The target is the UPF0235 protein C7457_0138 from Thermovibrio: MLQVRRRKEGIEIEVKLQPKASRNRVEKVEAGRLKVKVTVPPEGGKANKALIELLSKELKVPKSSISIVSGQTSRVKRVLIEDIDFAYLQKKLGVEVEEIS

The starting design is a 76-residue minibinder: HRTYLSPEEMEEQKAEMLDLYQDYIEDFEEEAGEDAGDPEVQRLIRRLAKEKAHNVFYEYYGFSEAVVEELMEDLP

A model of the two together, with the target as the first chain:
């Protein structure tokens, strides 16, 4: 199950990023995190920008509603998505979610 | 490039290397389609996945060649 945190502004999830993948794709839930592939190298802002663009397309939300709140230089990132609820996240990603603190 | 990892960090980085390697295996198997069952294709896929994971750890994560080779020792 994807572990999610409720925040004042929205929902926070953890993402595990695979750099230099063959394609950009939101994969599966693994160890409570969303596995995500990006084609770009794991250089700072490039991987983060690619992640935000991919999540924006997958969730059909504006890029401006998605921010990386921690893990800017890590494969594991905490991502805030504003103005969505758990049911929307479950529907768009096709996953079950589990609220944690 | 980093030349020393504590035993604990070495264990952690071996797990990260294996995880990335397996992700690249999946990518190459998907590209190979039905041919992925061929032993010769599998040998090529493992070699390419190792090269790709090596490149990430050496060029971007900044580990020395010797450290990267140690991280790759147990890859299938």
């Amino acid at each position: 199950m994807l572990q999610v945190r409720r925040r004042k502004e929205g929902i926070e999830i953890e993402v595990k990023l695979q750099p230099k993948a063959s394609r950009n794709r939101v994969e599966k839930v693994e160890a409570g995190r969303l596995k995500v592939k990006v084609t770009v190298p794991p250089e700072g802002g490039k991987a983060n920008k690619a992640l935000i663009e991919l999540l924006s397309k997958e969730l059909k939300v504006p890029k401006s509603s998605i921010s990386i709140v921690s893990g800017q230089t890590s494969r594991v990132k905490r991502v805030l998505i504003e103005d969505i609820d758990f049911a929307y996240l479950q529907k768009k990603l096709g996953v079950e979610v589990e609220e944690i603190s | 490039h980093r030349t020393y990892l504590s035993p604990e960090e070495m264990e952690e980085q071996k797990a990260e290397m294996l995880d990335l390697y397996q992700d690249y295996i999946e990518d190459f198997e998907e590209e190979a389609g039905e041919d992925a069952g061929d032993p010769e294709v599998q040998r090529l896929i493992r070699r390419l996945a190792k090269e790709k994971a090596h490149n990430v750890f050496y060029e971007y994560y900044g580990f020395s060649e010797a450290v990267v080779e140690e991280l790759m020792e147990d890859l299938p």

The target site spans strands and loops rich in positive charge, including Lys16, Lys20, Arg23, Lys35, Lys37 and Arg75, while Pro19 and Pro42 offer nonpolar surface. The binder meets it with its first two helices. All structures and outcomes here are computed, and none comes from an experiment. Each mutant is compared with the parent sequence, the best design up to that point.

## Tyr24Glu

Binder Tyr24, in helix 1, rests against target Gln18 and hydrogen-bonds to the Pro19 backbone. With Tyr24Glu, the binder is expected to bind less tightly. No reliable complex emerges, suggesting that a carboxylate cannot replace the ring, even on this basic surface.

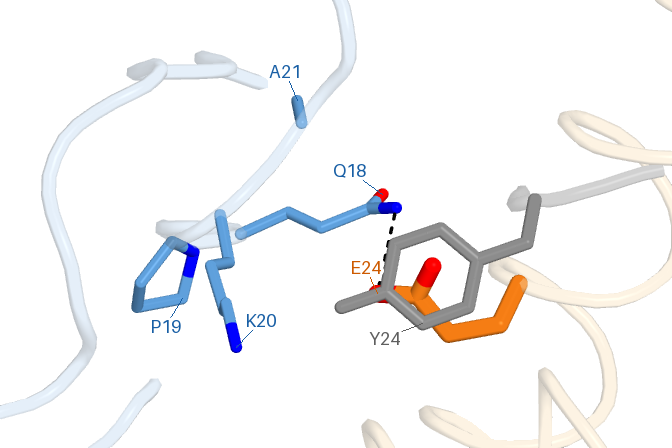
Tyr24Glu near target Gln18, Pro19, Lys20 and Ala21, with the old side chain gray, the new one orange and target residues blue. Throughout, dashed lines are the polar contacts of just the one model drawn; the text goes by what most predictions agree on, which may be fewer bonds.

## Leu20Glu/Tyr24Asn

Binder Leu20 lies against target Arg75, one helical turn from the binder's Tyr24. When Leu20Glu/Tyr24Asn is introduced, the predicted complex is weaker, and its geometry is uncertain. Both mutations trade packing surface for polar groups, so either could be responsible.

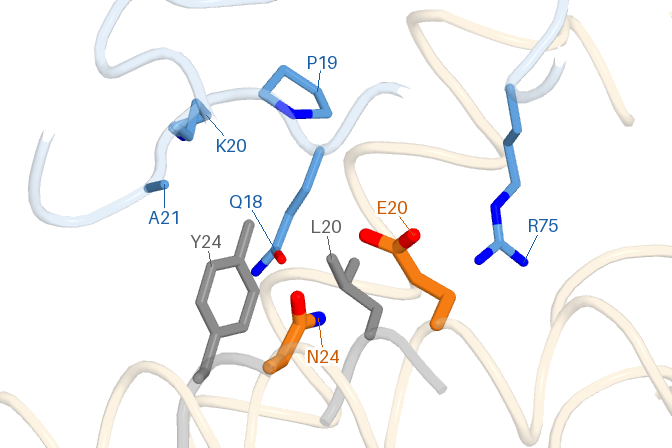
Leu20Glu/Tyr24Asn near target Gln18, Pro19 and Arg75.

## Asn55Glu/Phe63Leu

Binder Asn55, in helix 2, hydrogen-bonds to target Lys20, while the binder's loop residue Phe63 has no consistent contact. After Asn55Glu/Phe63Leu, predicted binding improves, and this becomes the parent sequence. Glu55 forms a salt bridge with the same lysine. Since Leu63 also lacks a partner, the charge pair is the likelier cause.

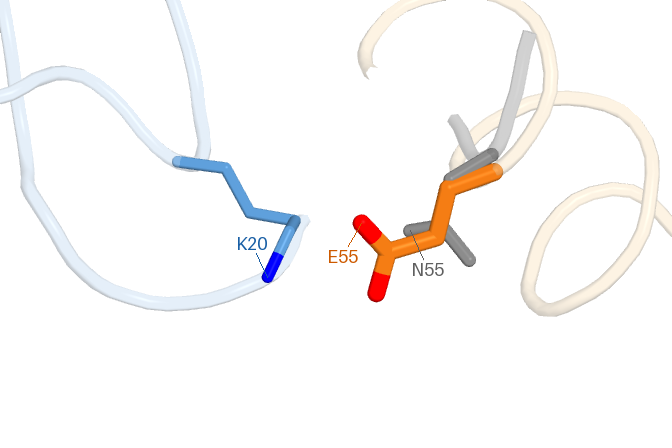
Asn55Glu beside target Lys20.

## Tyr24Phe/Glu59Pro

Binder Tyr24 hydrogen-bonds to the target's Pro19 backbone, and Glu59, in helix 2, has no regular partner. With Tyr24Phe/Glu59Pro, the binder is expected to bind more tightly, and both mutations are kept. Phe24 lies against target Gln18 and Lys20, and Pro59 against target Pro42 and Glu43. Binder Val56 settles onto target Pro19 and Lys20, although binder Lys52 and Tyr60 give up some contacts. Added packing may outweigh the lost hydrogen bonding, but neither mutation can be credited alone.

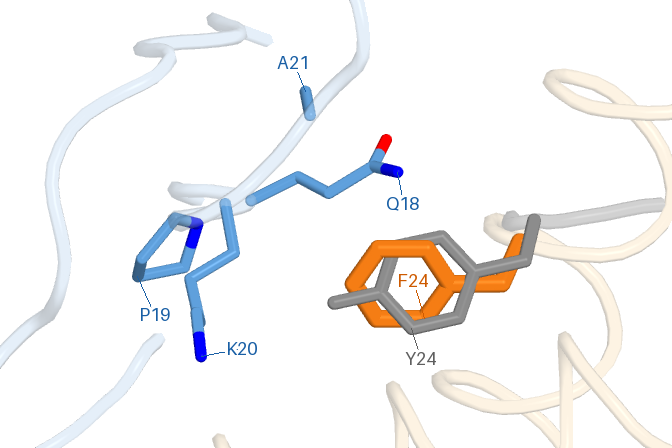
Tyr24Phe near target Gln18, Pro19 and Lys20.

## Leu20Pro

Proline replaces binder Leu20, which leans on target Arg75. When Leu20Pro is introduced, the modelled complex is much weaker and has no dependable arrangement. Proline lacks the backbone NH used in helical hydrogen bonding, so it probably distorts helix 1 as well as removing the leucine's packing.

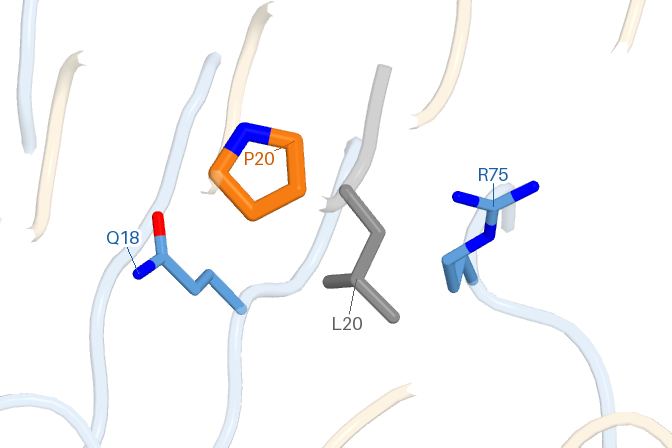
Leu20Pro near target Gln18 and Arg75.

## Asp23Gln/Tyr60Gln

Binder Asp23 touches target Gln18 and forms salt bridges with Lys35 and Arg75. Binder Tyr60 nestles among target Pro19, Pro42, Thr73, Ser74 and Arg75. After Asp23Gln/Tyr60Gln, predicted binding deteriorates sharply, and the binder cannot be placed reliably. Losing the charge, the ring or both could explain this.

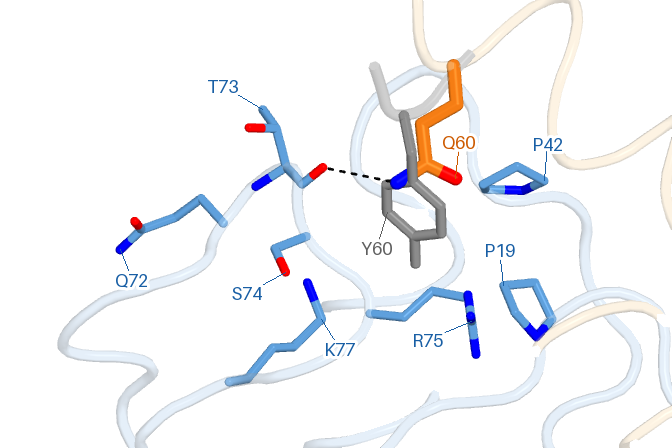
Tyr60Gln among target Pro19, Pro42, Thr73, Ser74 and Arg75.

## Asp27Ser

Binder Asp27 pairs with target Lys37 and hydrogen-bonds to the target's Gln18 and Ser22 backbone. With Asp27Ser, the binder is expected to bind less tightly. Ser27 hydrogen-bonds to target Gln18 and Lys37, but the salt bridge and backbone bond are gone. A neutral hydroxyl seems to do only part of the carboxylate's job.

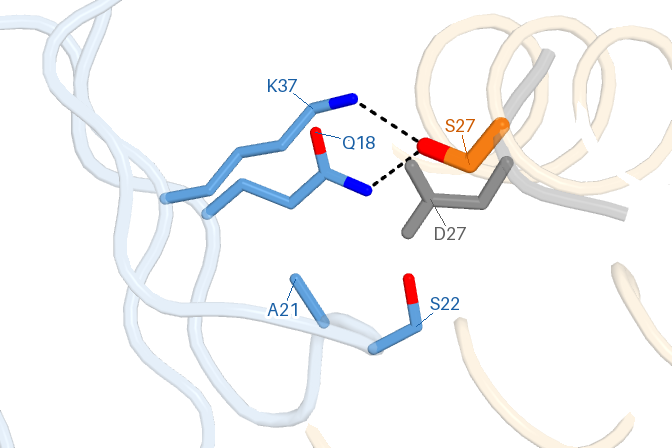
Asp27Ser near target Gln18, Ser22 and Lys37.

## Asp23His/Asp27Phe

These binder aspartates together engage target Lys35, Arg75 and Lys37. When Asp23His/Asp27Phe is introduced, the predicted complex is far weaker. No convincing binding mode remains, plausibly because bulky, largely neutral rings replace compact acids opposite positive charges.

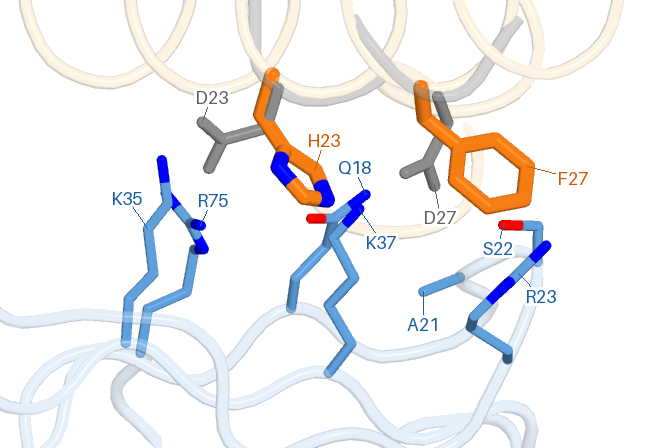
Asp23His/Asp27Phe overlaid on the parent pose, near target Lys35, Lys37 and Arg75.

## Phe28Leu

Binder Phe28, in helix 1, makes no sustained target contact. After Phe28Leu, computed binding improves, and the mutation joins the parent sequence. Leu28 only grazes target Ser22, but neighbouring Asp27 now fits against target Ala21 and Lys37. Binder Asp23 exchanges its packing against target Gln18 for a backbone hydrogen bond. The smaller side chain may let the helix seat better.

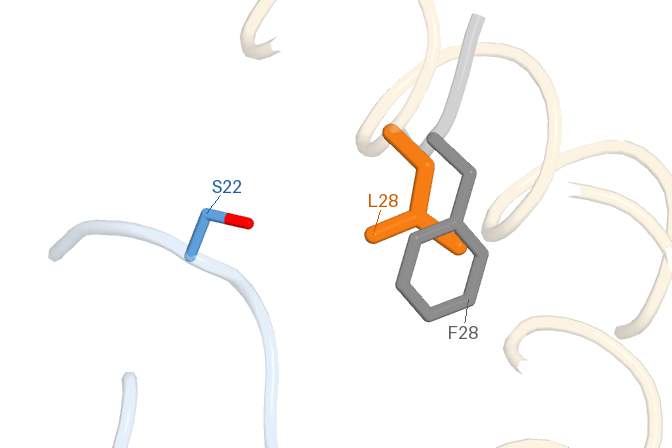
Phe28Leu beside target Ser22.

## Phe24Ala/Asp27Trp/Leu28Tyr/Glu30Asp

Binder Phe24 covers target Gln18 and Lys20, binder Asp27 and Leu28 meet target Ser22, and binder Glu30 pairs with target Arg25 and Lys37. With all four mutated, the binder is expected to bind much less tightly. Its placement is unresolved and the causes cannot be separated, though removing the ring at 24 and the acid at 27 echoes earlier losses.

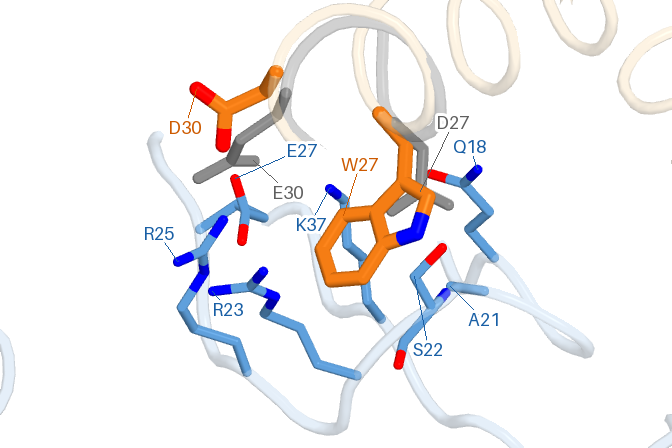
Asp27Trp and Glu30Asp overlaid on the parent pose, near target Ser22, Arg25 and Lys37.

## Leu20Met/Glu30Gln/Ala66Glu/Glu73Arg

Binder Leu20 contacts target Arg75. Binder Glu30 bridges to target Arg25 and Lys37 but also sits near the target's acidic Glu27. Ala66 and Glu73, in binder helix 3, have no lasting contacts. When these four mutations are introduced, the predicted complex is tighter, and all are carried forward.

Met20 preserves the packing, Gln30 hydrogen-bonds to target Lys37, and the helix 3 positions remain unengaged. Binder Asp23 also gains a salt bridge to target Lys16. Relief of repulsion at binder position 30 may contribute, but this mutant does not isolate it.

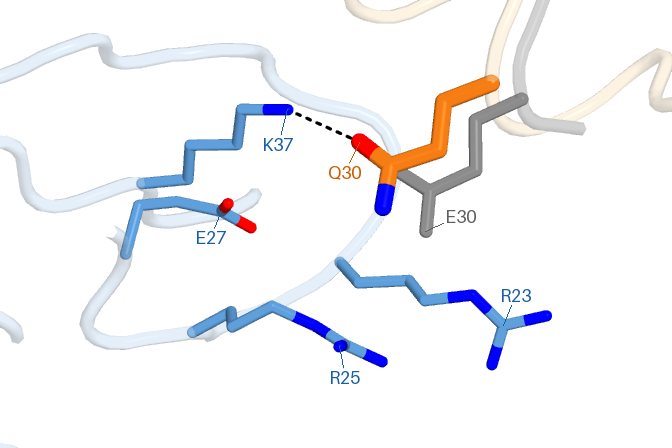
Glu30Gln near target Arg25, Glu27 and Lys37.

## Met20Gln/Gln30Arg

Binder Met20 rests on target Arg75, and Gln30 bonds to target Lys37. After Met20Gln/Gln30Arg, modelled binding deteriorates greatly, leaving no trustworthy structure. Glutamine may pack less well than methionine, and arginine may be repelled by target Arg25 and Lys37.

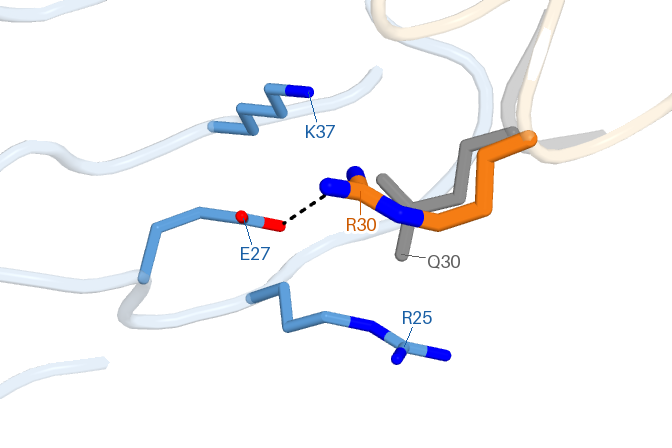
Gln30Arg near target Arg25, Glu27 and Lys37.

## Gln13Met/Tyr58Arg

Neither Gln13 in binder helix 1 nor Tyr58 in helix 2 touches the target consistently. With Gln13Met/Tyr58Arg, the binder is expected to bind more tightly, giving a new parent sequence. The new residues also lack stable partners, so the contacts do not explain the gain.

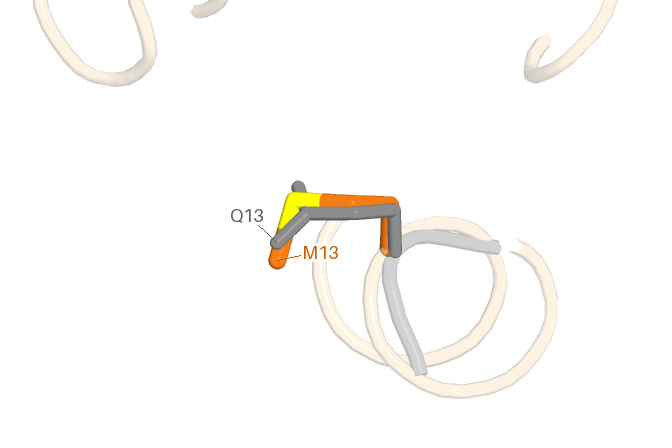
Gln13Met, with no target residue close enough to draw.

## Asp23Trp/Glu26Tyr/Asp27Met/Glu31Asp

Along binder helix 1, Asp23 pairs with target Lys16, Lys35 and Arg75, while Glu26, Asp27 and Glu31 pair with target Lys28, Lys37 and Arg23, respectively. When all four mutations are introduced, the computed complex is much weaker and poorly defined. Stripping most of this acidic stripe probably spoils the charge match.

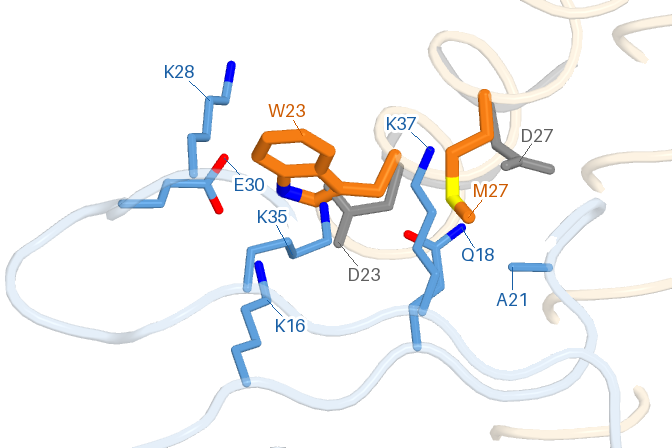
Asp23Trp and Asp27Met overlaid on the parent pose, near target Lys16, Lys35 and Lys37.

## Phe24Trp/Glu31Tyr

Binder Phe24 lies on target Gln18 and Lys20, while Glu31 touches target Ser22 and pairs with Arg23. After Phe24Trp/Glu31Tyr, predicted binding falls steeply. Trp24 keeps target Gln18 and bonds to the Pro19 backbone but loses Lys20. Tyr31 retains only target Ser22. Salt bridges from binder Glu16 to target Arg75 and binder Asp23 to target Lys16 also vanish, suggesting that the added bulk shifts the helix.

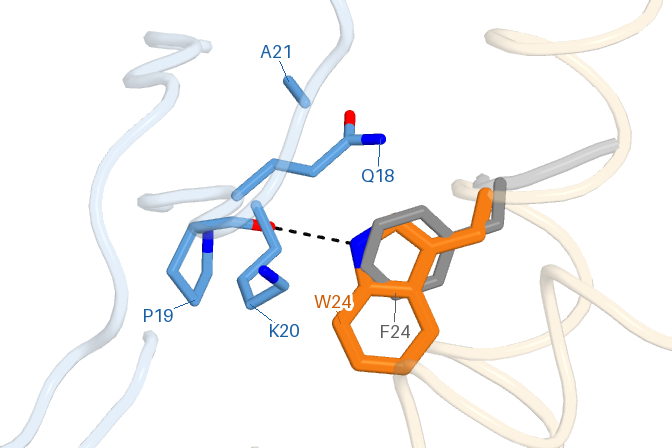
Phe24Trp near target Gln18, Pro19 and Lys20.

## Asp27Gln/Tyr61Asp

Binder Asp27 engages target Ala21, Ser22 and Lys37, whereas Tyr61 merely brushes target Arg75. With Asp27Gln/Tyr61Asp, the binder is expected to bind far less tightly, and no clear docking is found. Given the Asp27Ser result, the lost aspartate is a likely cause, though Asp61 may add to it.

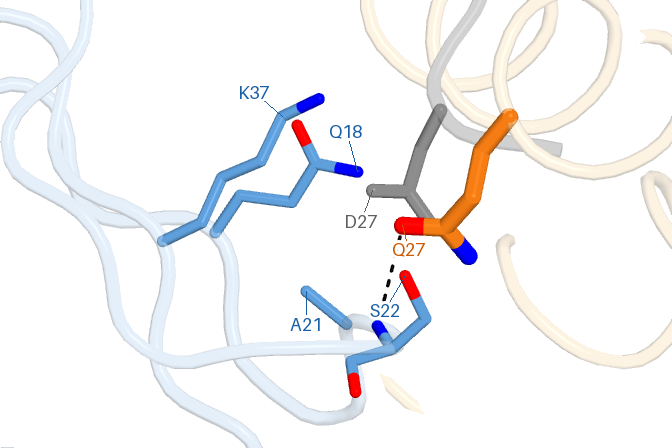
Asp27Gln near target Ala21, Ser22 and Lys37.

## Asp23His/Lys52Glu

Binder Asp23 sits among target Lys16, Lys35 and Arg75, and binder Lys52 hydrogen-bonds to the target's Lys20 backbone. When Asp23His/Lys52Glu is introduced, the predicted complex is much weaker, with no settled orientation. Histidine lacks the negative charge and glutamate cannot donate lysine's hydrogen bond, so both may matter.

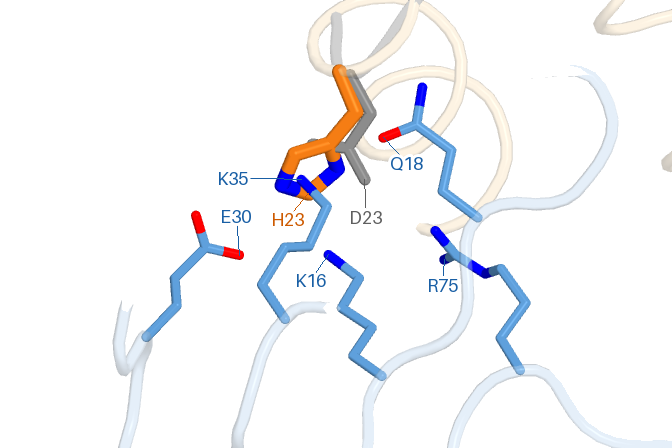
Asp23His overlaid on the parent pose, near target Lys16, Lys35 and Arg75.

## Glu55Asp

Binder Glu55 forms a salt bridge with target Lys20. After Glu55Asp, predicted binding remains comparable, and the parent sequence keeps glutamate. Asp55 holds the bridge and also rests against the lysine, suggesting that charge matters more than length here.

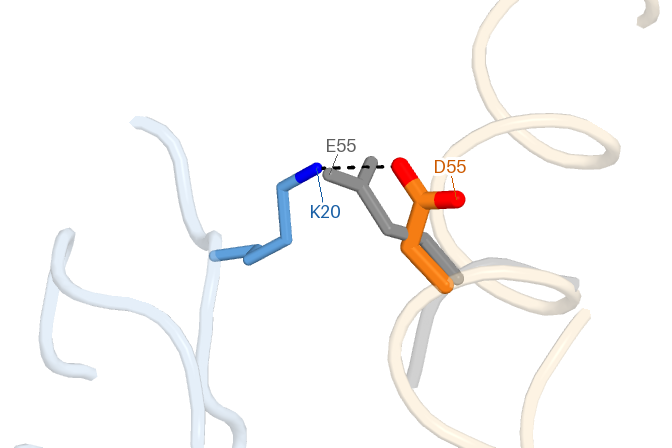
Glu55Asp beside target Lys20.

## Met20Arg/Leu28Tyr

Binder Met20 lies along target Arg75, and Leu28 lightly contacts target Ser22. With Met20Arg/Leu28Tyr, the binder is expected to bind much less tightly, and its position becomes uncertain. Arg20 would probably face a like charge, while Tyr28 restores bulk where a smaller residue was favored.

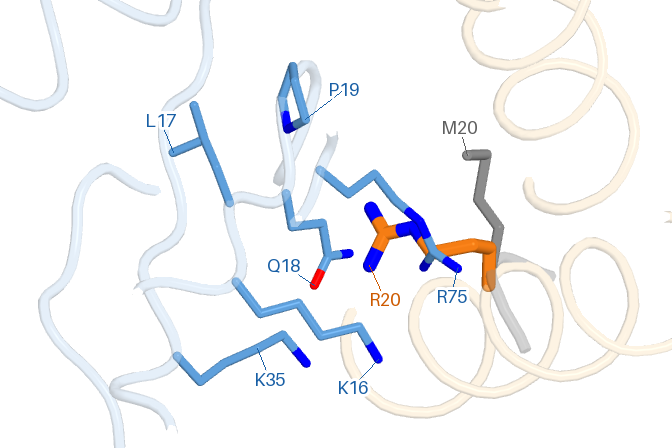
Met20Arg overlaid on the parent pose, near target Lys16, Lys35 and Arg75.

## The final design

The best design overall is the parent sequence established by Gln13Met/Tyr58Arg: HRTYLSPEEMEEMKAEMLDMYQDFIEDLEQEAGEDAGDPEVQRLIRRLAKEKAHEVFRPYYGLSEEVVEELMRDLP

It also carries Leu20Met, Tyr24Phe, Phe28Leu, Glu30Gln, Asn55Glu, Glu59Pro, Phe63Leu, Ala66Glu and Glu73Arg. Its interface is modelled with confidence, and its predicted binding is far better than that of the starting design.

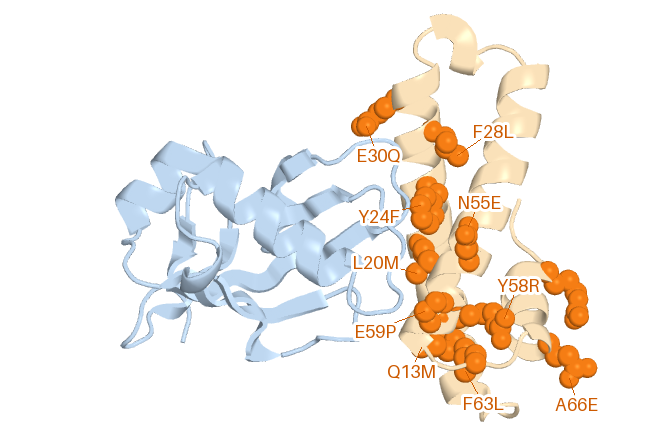
The final complex, with the target pale blue, the binder pale orange and mutated side chains as orange spheres.

## What this target wants

The predictions favor an acidic face on binder helix 1. At its centre, Asp23 meets target Lys16, Lys35 and Arg75, and Asp27 meets target Ser22 and Lys37, although only Asp27 is tested alone. Binder Glu16, Asp19, Glu26 and Glu31 extend the charge pairing. Either acid at position 55 suits target Lys20, and neutral glutamine is accommodated at 30, where the target presents mixed charges.

For packing, the predictions favor leucine or methionine at binder position 20, phenylalanine at 24 and leucine at 28, with Val56, Pro59 and Tyr60 covering the surface around target Pro19 and Pro42. They disfavor proline at 20, glutamate at 24 and removal of the acid at 27. Combined mutants also suggest avoiding loss of Asp23, polar or charged residues at 20, arginine at 30, and larger rings at 24, 28 or 31.